A tyrosine in a surface loop, next to a helix bearing small nonpolar side chains and a glutamate, is the landmark of this site on the archaeal ribonuclease VapC. The binder is a helical minibinder of 73 residues. All structures and binding outcomes here come from computation, and none has been measured.

Target sequence: MKLFIDTNLFVYLLTKTPEDEKKIVTFYAELIENHDLYTSPLVLDETIHVAKKKYGVHYELSIEFIDEKVLPYVEVLPLTVFDYLTARLIITKYNLRPSDALHVAVIENNGLQAIVSEDEDFDVLPLKRVWLGD

Starting binder: NLTAKEKVLSTFATSQMKSALIAEGAADKELREELIEAAEEVLSEIEAEGDGSVQAEIRKANLRKLIRELKAL

The predicted pose of the binder on its target:
Amino acid sequence: MKLFIDTNLFVYLLTKTPEDEKKIVTFYAELIENHDLYTSPLVLDETIHVAKKKYGVHYELSIEFIDEKVLPYVEVLPLTVFDYLTARLIITKYNLRPSDALHVAVIENNGLQAIVSEDEDFDVLPLKRVWLGD
Amino acid sequence: NLTAKEKVLSTFATSQMKSALIAEGAADKELREELIEAAEEVLSEIEAEGDGSVQAEIRKANLRKLIRELKAL
């Protein structure tokens, strides 16, 4: 499938303990092996911001993670005005947070098939959500 | 210029490098077979190291996908 990766997977990979790390790494490796993976610059921005604000991770470490463990395996799709035009319809129809609506807009505008996310807020949509079963 | 092994290793830089390599293998059967052999060799080398690191695990997954896609051509 063509999968959009949400911020929480990357934050988990950045911040997980050794015990949880194996489980998350196995999940990410299975996605890389079996699917076509996409994300957006908004997710990269959110990853850096959340890692700093919630977990005290310095920007340089988040950048190294993105450059070495994301960019080789995940295609970063451009975020355009057309994504905003789609997202404003999603915001009003489903009452999603604007950032989540932009993720869905990128999914719709690029013909992607599911979102990889822990966030059950996406379940109000006719969009498949994939997560490691927590 | 680049050997098949060097081309396989370049796929660890960006996802675009993997896509380009699959397109080359689609156009050239002899190159495709060389790329499959090189990717299997690199995969075996990483498996033999037994590193267990995040980078080793995701590189192995990337190689398994590359091999599968080249064989499906």

The tyrosine is the target's Tyr73. The binder's fourth helix lies across it and the neighbouring Val25, Tyr28, Ala29, Ile32 and Glu33, while binder Ser15, in the second helix, makes backbone hydrogen bonds to the loop at target Leu71 and Pro72. Each design mutates the current lead, initially the starting binder, and is compared with it.

## Design 1: K65Y

Binder Lys65, in the fourth helix, packs against target Glu33, hydrogen-bonds to the backbone of His35 and forms a salt bridge with Asp36. Replacing it with tyrosine is predicted to be harmful. The model cannot place this variant with confidence, so there are no new contacts to read. A neutral ring cannot form the salt bridge, which is a plausible cause.

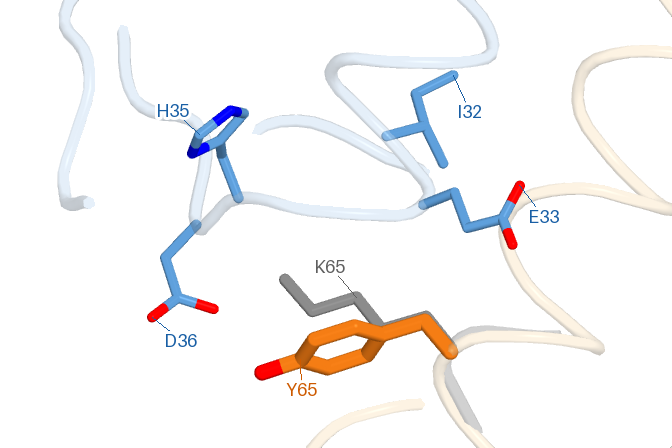
K65Y, overlaid on the earlier design's pose near target Glu33, His35 and Asp36, with the old side chain gray, the new one orange and target residues blue. The close-ups each come from a single predicted structure, whose polar contacts are dashed; the text counts only contacts that most of the models share.

## Design 2: V54M

Binder Val54, earlier in the same helix, rests against target Glu21, Val25 and Lys69. Methionine here is predicted to be helpful, and the design becomes the current lead. Met54 keeps Val25 and Lys69, leaves Glu21 and reaches Leu13 and Lys16 on the target. Its longer, flexible side chain probably covers nonpolar surface beyond valine's reach, including the hydrocarbon stems of the lysines.

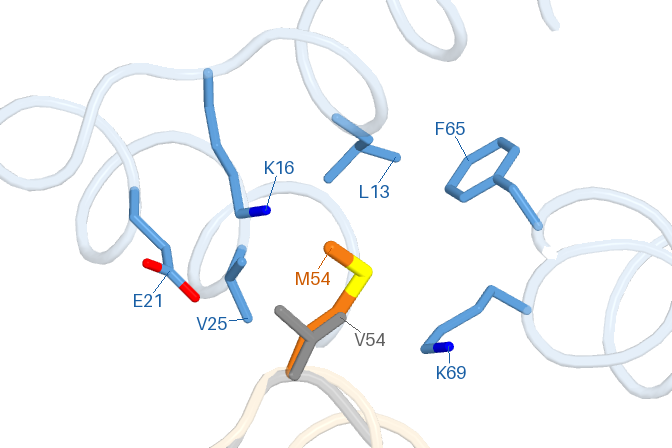
V54M with target Leu13, Lys16, Glu21, Val25 and Lys69.

## Design 3: I58L

In the current lead, binder Ile58 sits among target Tyr28, Ala29, Ile32, Lys69 and Tyr73. The swap to leucine is predicted to be helpful and is carried forward. Leu58 touches the same residues, but contacts appear elsewhere: binder Ser15 packs on Tyr73 and hydrogen-bonds to the backbone of Val74, and binder Gln55 bonds to the backbone of target Glu68. Leucine branches farther from the backbone and suits a helix better, so it may let the binder settle more closely.

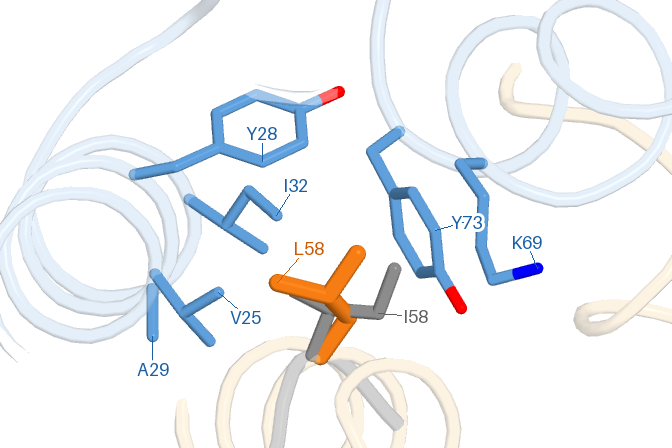
I58L among target Tyr28, Ala29, Ile32, Lys69 and Tyr73.

## Design 4: R59Q/K65S

Binder Arg59 only grazes target Tyr73, whereas Lys65 engages Glu33, His35 and Asp36. Together the mutations are predicted to be harmful. Gln59 remains marginal, and Ser65 keeps only the packing on Glu33. Hydrogen bonds from binder Ser15 to Val74, and from Gln55 to target Glu68 and Tyr73, also disappear. Serine's short reach and missing charge are the likelier cause, although the two mutations are not separated.

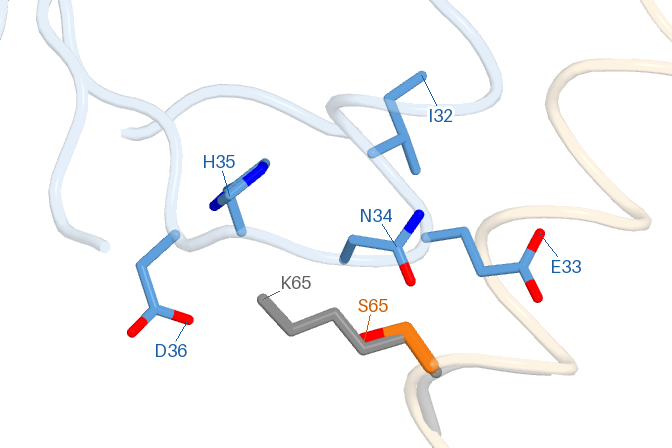
K65S beside target Glu33, His35 and Asp36.

## Design 5: A13G/R68K

Binder Ala13, in the first helix, brushes target Asp67, Leu71 and Pro72. Binder Arg68, late in the fourth, forms a salt bridge with Glu33 and a hydrogen bond to its backbone. This pair is predicted to be harmless but brings no gain, so the current lead stays. Gly13 remains at the fringe, while Lys68 keeps the salt bridge, packs on Glu33 and hydrogen-bonds to target Asn34. One flexible cation seems to stand in for another.

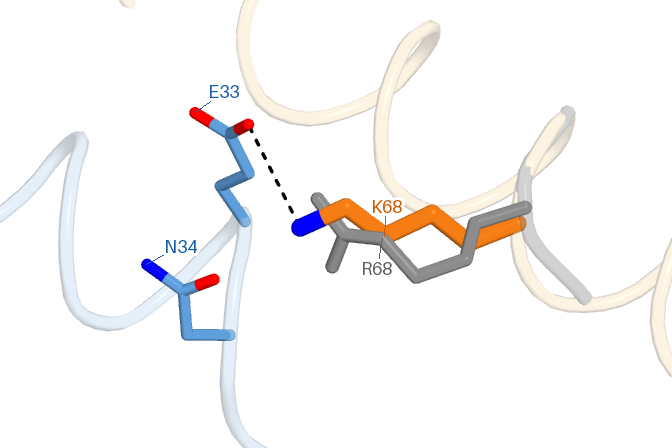
R68K next to target Glu33 and Asn34.

## Design 6: F12D/K65Q

Binder Phe12 makes only glancing contact with target Pro72, and Lys65 is paired with Asp36. The prediction for these mutations is harmful. Asp12 is just as peripheral. Gln65 preserves the contacts with Glu33 and His35, but meets Asp36 through a hydrogen bond in place of a salt bridge. Binder Arg64 loses its salt bridge to Glu33, and Gln55 its bonds to target Glu68 and Tyr73. Reach without charge may be insufficient at position 65, though losing Phe12 could also unsettle the binder's fold.

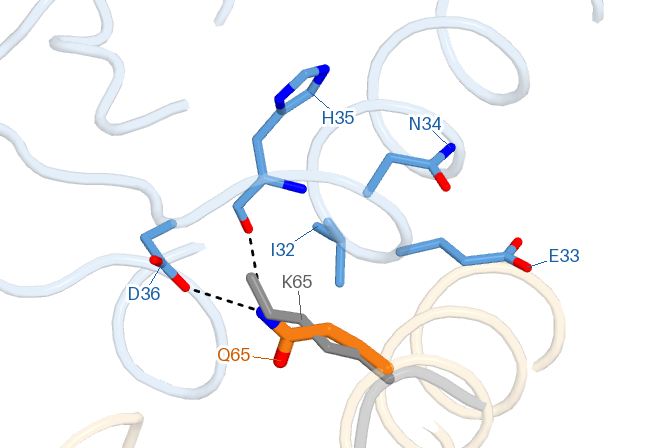
K65Q facing target Glu33, His35 and Asp36.

## Design 7: K65R

Arginine replaces binder Lys65 at its contacts with target Glu33, His35 and Asp36. The exchange is predicted to be harmless, leaving the design about level with the current lead, which is retained. Arg65 reproduces the lysine's interactions, salt bridge included, suggesting that length with positive charge is what matters. Binder Met54 slips off Lys16 and Gln55 loses its bonds to target Glu68 and Tyr73, with no evident net cost.

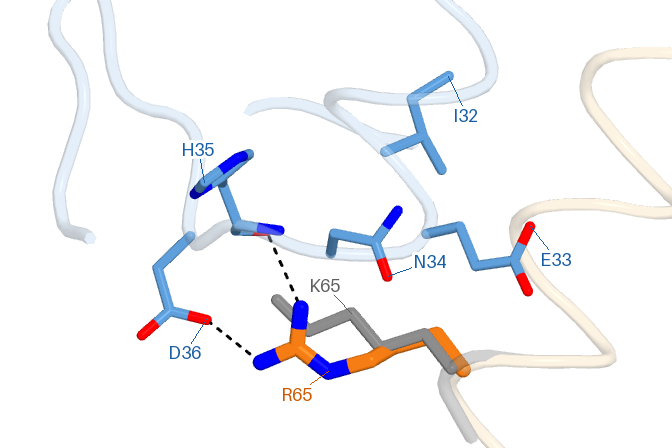
K65R with target Glu33, His35 and Asp36.

## Design 8: A13K/R68F

Binder Ala13 lies at the edge of target Asp67, Leu71 and Pro72, and Arg68 is bonded to Glu33. The combination is predicted to be helpful and gives a new lead. Lys13 hardly reaches Leu71 and Pro72, Phe68 has no persistent target contact, and binder Ala61 stops packing on Glu33. These contacts do not explain the gain, and neither mutation can be credited alone. The salt bridge from position 68 does appear dispensable.

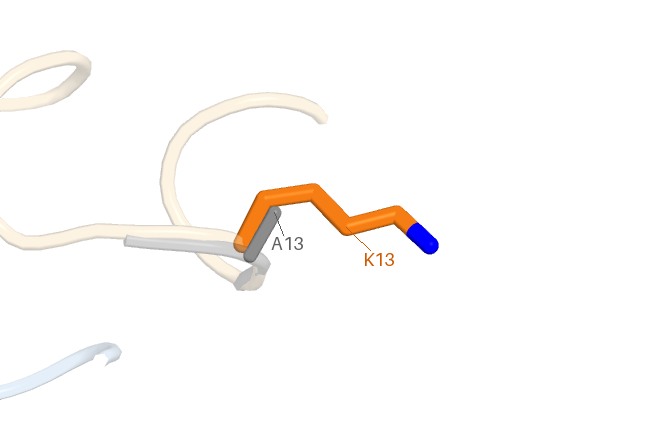
A13K, with no target residue near enough to be drawn.

## Design 9: K65T

Binder Lys65 still spans the gap to target His35 and Asp36 while packing on Glu33. Threonine in its place is predicted to be very harmful. Thr65 hydrogen-bonds to the backbones of target Ile32 and Glu33 but reaches neither His35 nor Asp36, and binder Gln55 loses its bonds to target Glu68 and Tyr73. This single mutation supports the need for a long cation. Threonine's poor fit to helices may add to the cost.

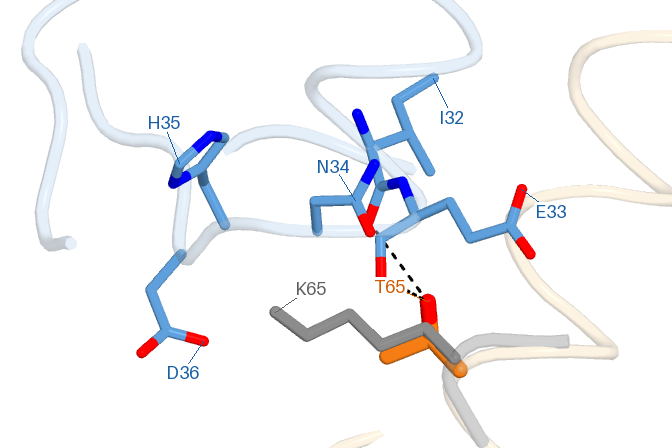
K65T near target Ile32, Glu33, His35 and Asp36.

## Design 10: S15Y/L58M

Binder Ser15 pairs its backbone with target Leu71 and Pro72, and Leu58 occupies the patch formed by Tyr28, Ala29, Ile32, Lys69 and Tyr73. Changing both is predicted to be strongly harmful. Tyr15 packs on Tyr73 and Glu75 and keeps the bond to Leu71, but not to Pro72. Met58 loses Ala29. Binder Ala61 regains Glu33, while Gln55 loses its bonds to target Glu68 and Tyr73. A bulky ring may disturb the backbone pairing, or methionine may fill the patch less snugly; either could be responsible.

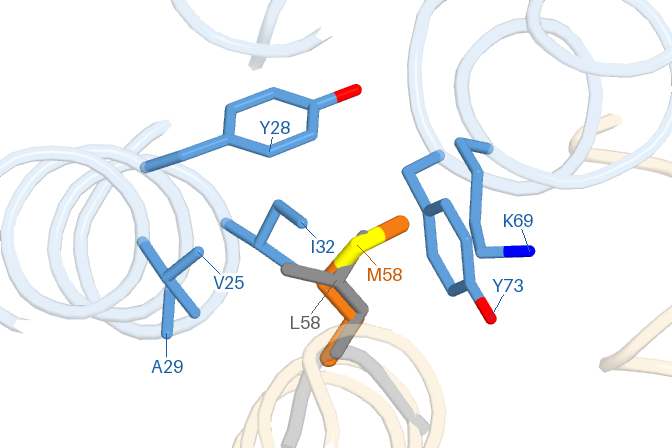
L58M among target Tyr28, Ala29, Ile32, Lys69 and Tyr73.

## Design 11: M54D/A61I

Binder Met54 covers target Leu13, Lys16, Val25 and Lys69, and Ala61 fits against Ala29 and Ile32. The predicted effect is very harmful. Asp54 retains only Val25 and brings its negative charge close to target Glu21. Ile61 touches Ala29 and Glu33 but not Ile32. Binder Lys65 gains a backbone bond to Ile32, yet Leu58 loses that residue, Glu57 loses Val25 and Gln55 loses Tyr73. Lost nonpolar packing, charge repulsion and a larger side chain wedging the helices apart could all contribute.

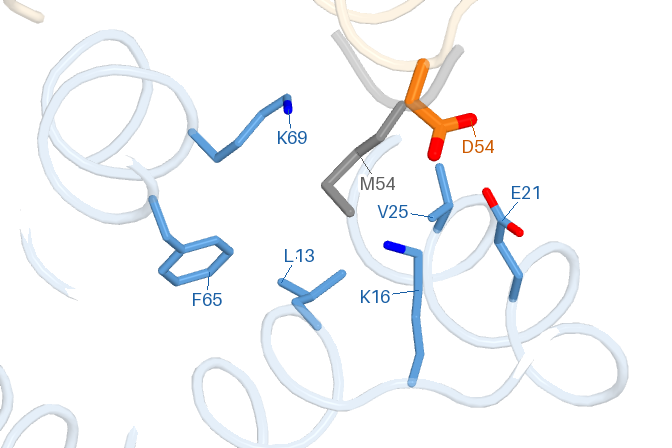
M54D with target Leu13, Lys16, Glu21, Val25 and Lys69.

## Design 12: M54K/E57K

Binder Met54 and Glu57 both pack on target Val25, with the methionine also reaching Leu13, Lys16 and Lys69. Lysines at both positions are predicted to be highly harmful. No reliable binding arrangement emerges. Added positive charge near target Lys16 and Lys69 is probably repelled, though the share of each mutation is unknown.

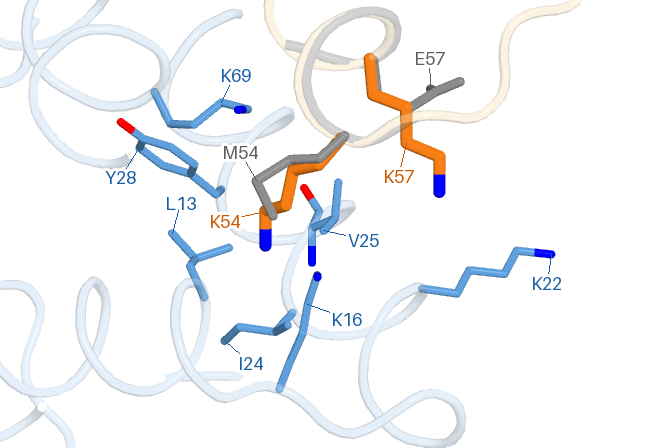
M54K/E57K, overlaid on the earlier design's pose near target Leu13, Lys16, Val25 and Lys69.

## Design 13: N62Y

Binder Asn62, a turn beyond Leu58, packs against target Tyr73. A tyrosine there is predicted to be harmful. Tyr62 still packs on Tyr73, while binder Ser15 loses its backbone bond to Pro72. The large ring may crowd the loop, but the contacts leave the cause uncertain.

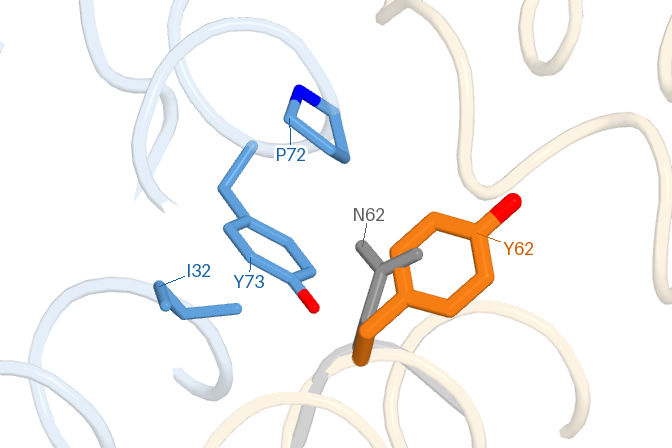
N62Y beside target Ile32, Pro72 and Tyr73.

## Design 14: E37K/N62H

Binder Glu37, in the third helix, has no lasting contact with the target, and Asn62 lies against Tyr73. This pair of mutations is predicted to be helpful, and it becomes the current lead. Lys37 stays out of the interface and His62 packs on Tyr73. Binder Gln55 loses its bonds to target Glu68 and Tyr73. The Ser15 bond to Pro72 goes too, so that loss alone is unlikely to explain Design 13. A compact polar ring may suit position 62, or the charge reversal may favor approach to this acidic site; the contacts settle neither possibility.

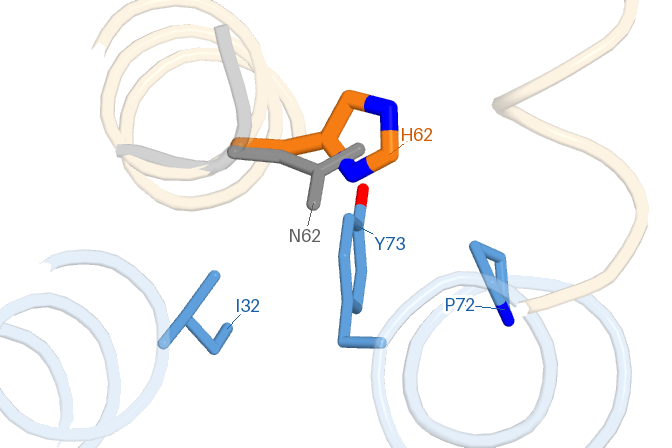
N62H beside target Ile32, Pro72 and Tyr73.

## Design 15: M54K/L58A

Binder Met54 and Leu58 together cover the target from Leu13 and Val25 across to Ile32 and Tyr73. Mutating them is predicted to be severely harmful. The model finds no convincing placement for the binder. Alanine presumably leaves the central patch unfilled, while lysine again brings positive charge near target Lys16 and Lys69.

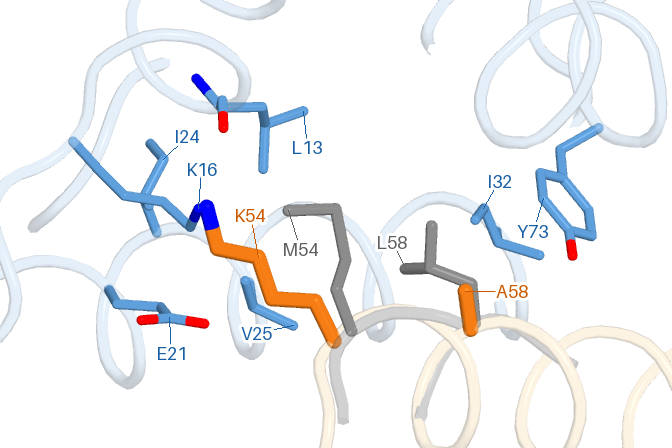
M54K/L58A, overlaid on the earlier design's pose near target Leu13, Lys16, Val25, Ile32 and Tyr73.

## Design 16: A61E/K65N

Binder Ala61 sits against target Ala29 and Ile32, and Lys65 holds Glu33, His35 and Asp36. These mutations are predicted to be very harmful. The binder's position on the target becomes uncertain. Glutamate would put bulk and negative charge on a nonpolar spot near target Glu33, and asparagine lacks lysine's length and charge, so both are plausible causes.

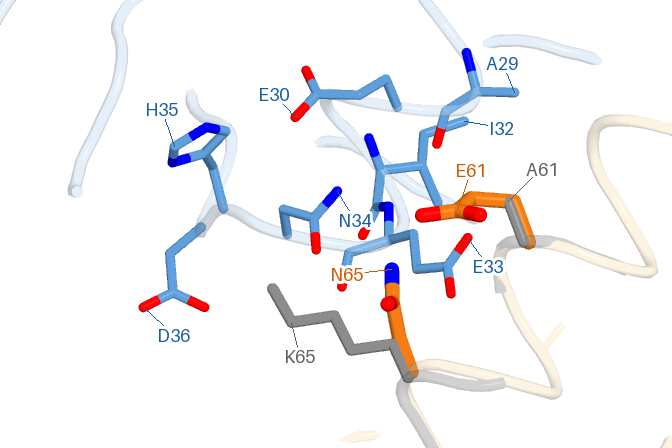
A61E/K65N, overlaid on the earlier design's pose near target Ala29, Ile32, Glu33, His35 and Asp36.

## The final design

The best overall is Design 14, carrying A13K/E37K/V54M/I58L/N62H/R68F. It is predicted to bind far better than the starting binder, with a confidently modelled interface.

Final binder: NLTAKEKVLSTFKTSQMKSALIAEGAADKELREELIKAAEEVLSEIEAEGDGSMQAELRKAHLRKLIFELKAL

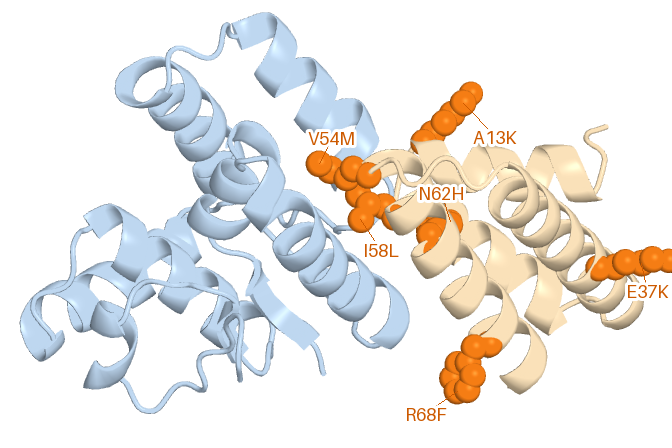
The final complex, with the target pale blue, the binder pale orange and the side chains that differ from the start as orange spheres.

## What this target wants

The predictions favor a helix with a nonpolar face and a positive anchor at one end. Binder position 54 prefers methionine, reaching target Leu13, Lys16, Val25 and Lys69. Position 58 prefers leucine, set among Tyr28, Ala29, Ile32, Lys69 and Tyr73. Position 65 needs a long cation, lysine or arginine, to bond with the His35 backbone and pair with Asp36.

Around these, the best modelled design keeps a small alanine at 61 against Ala29 and Ile32, histidine at 62 against Tyr73, Arg64 paired with Glu33, and Ser15 backbone-bonded to Leu71. Support for these choices is weaker, since none is isolated as a benefit. Binder positions 13 and 68 tolerate varied side chains, and the hydrogen bonds from Gln55 appear optional.

The predictions argue against neutral residues at 65 and tyrosine at 62. From paired mutations, they also caution against charge at 54, larger side chains at 61, alanine or methionine at 58, and a bulky ring at 15.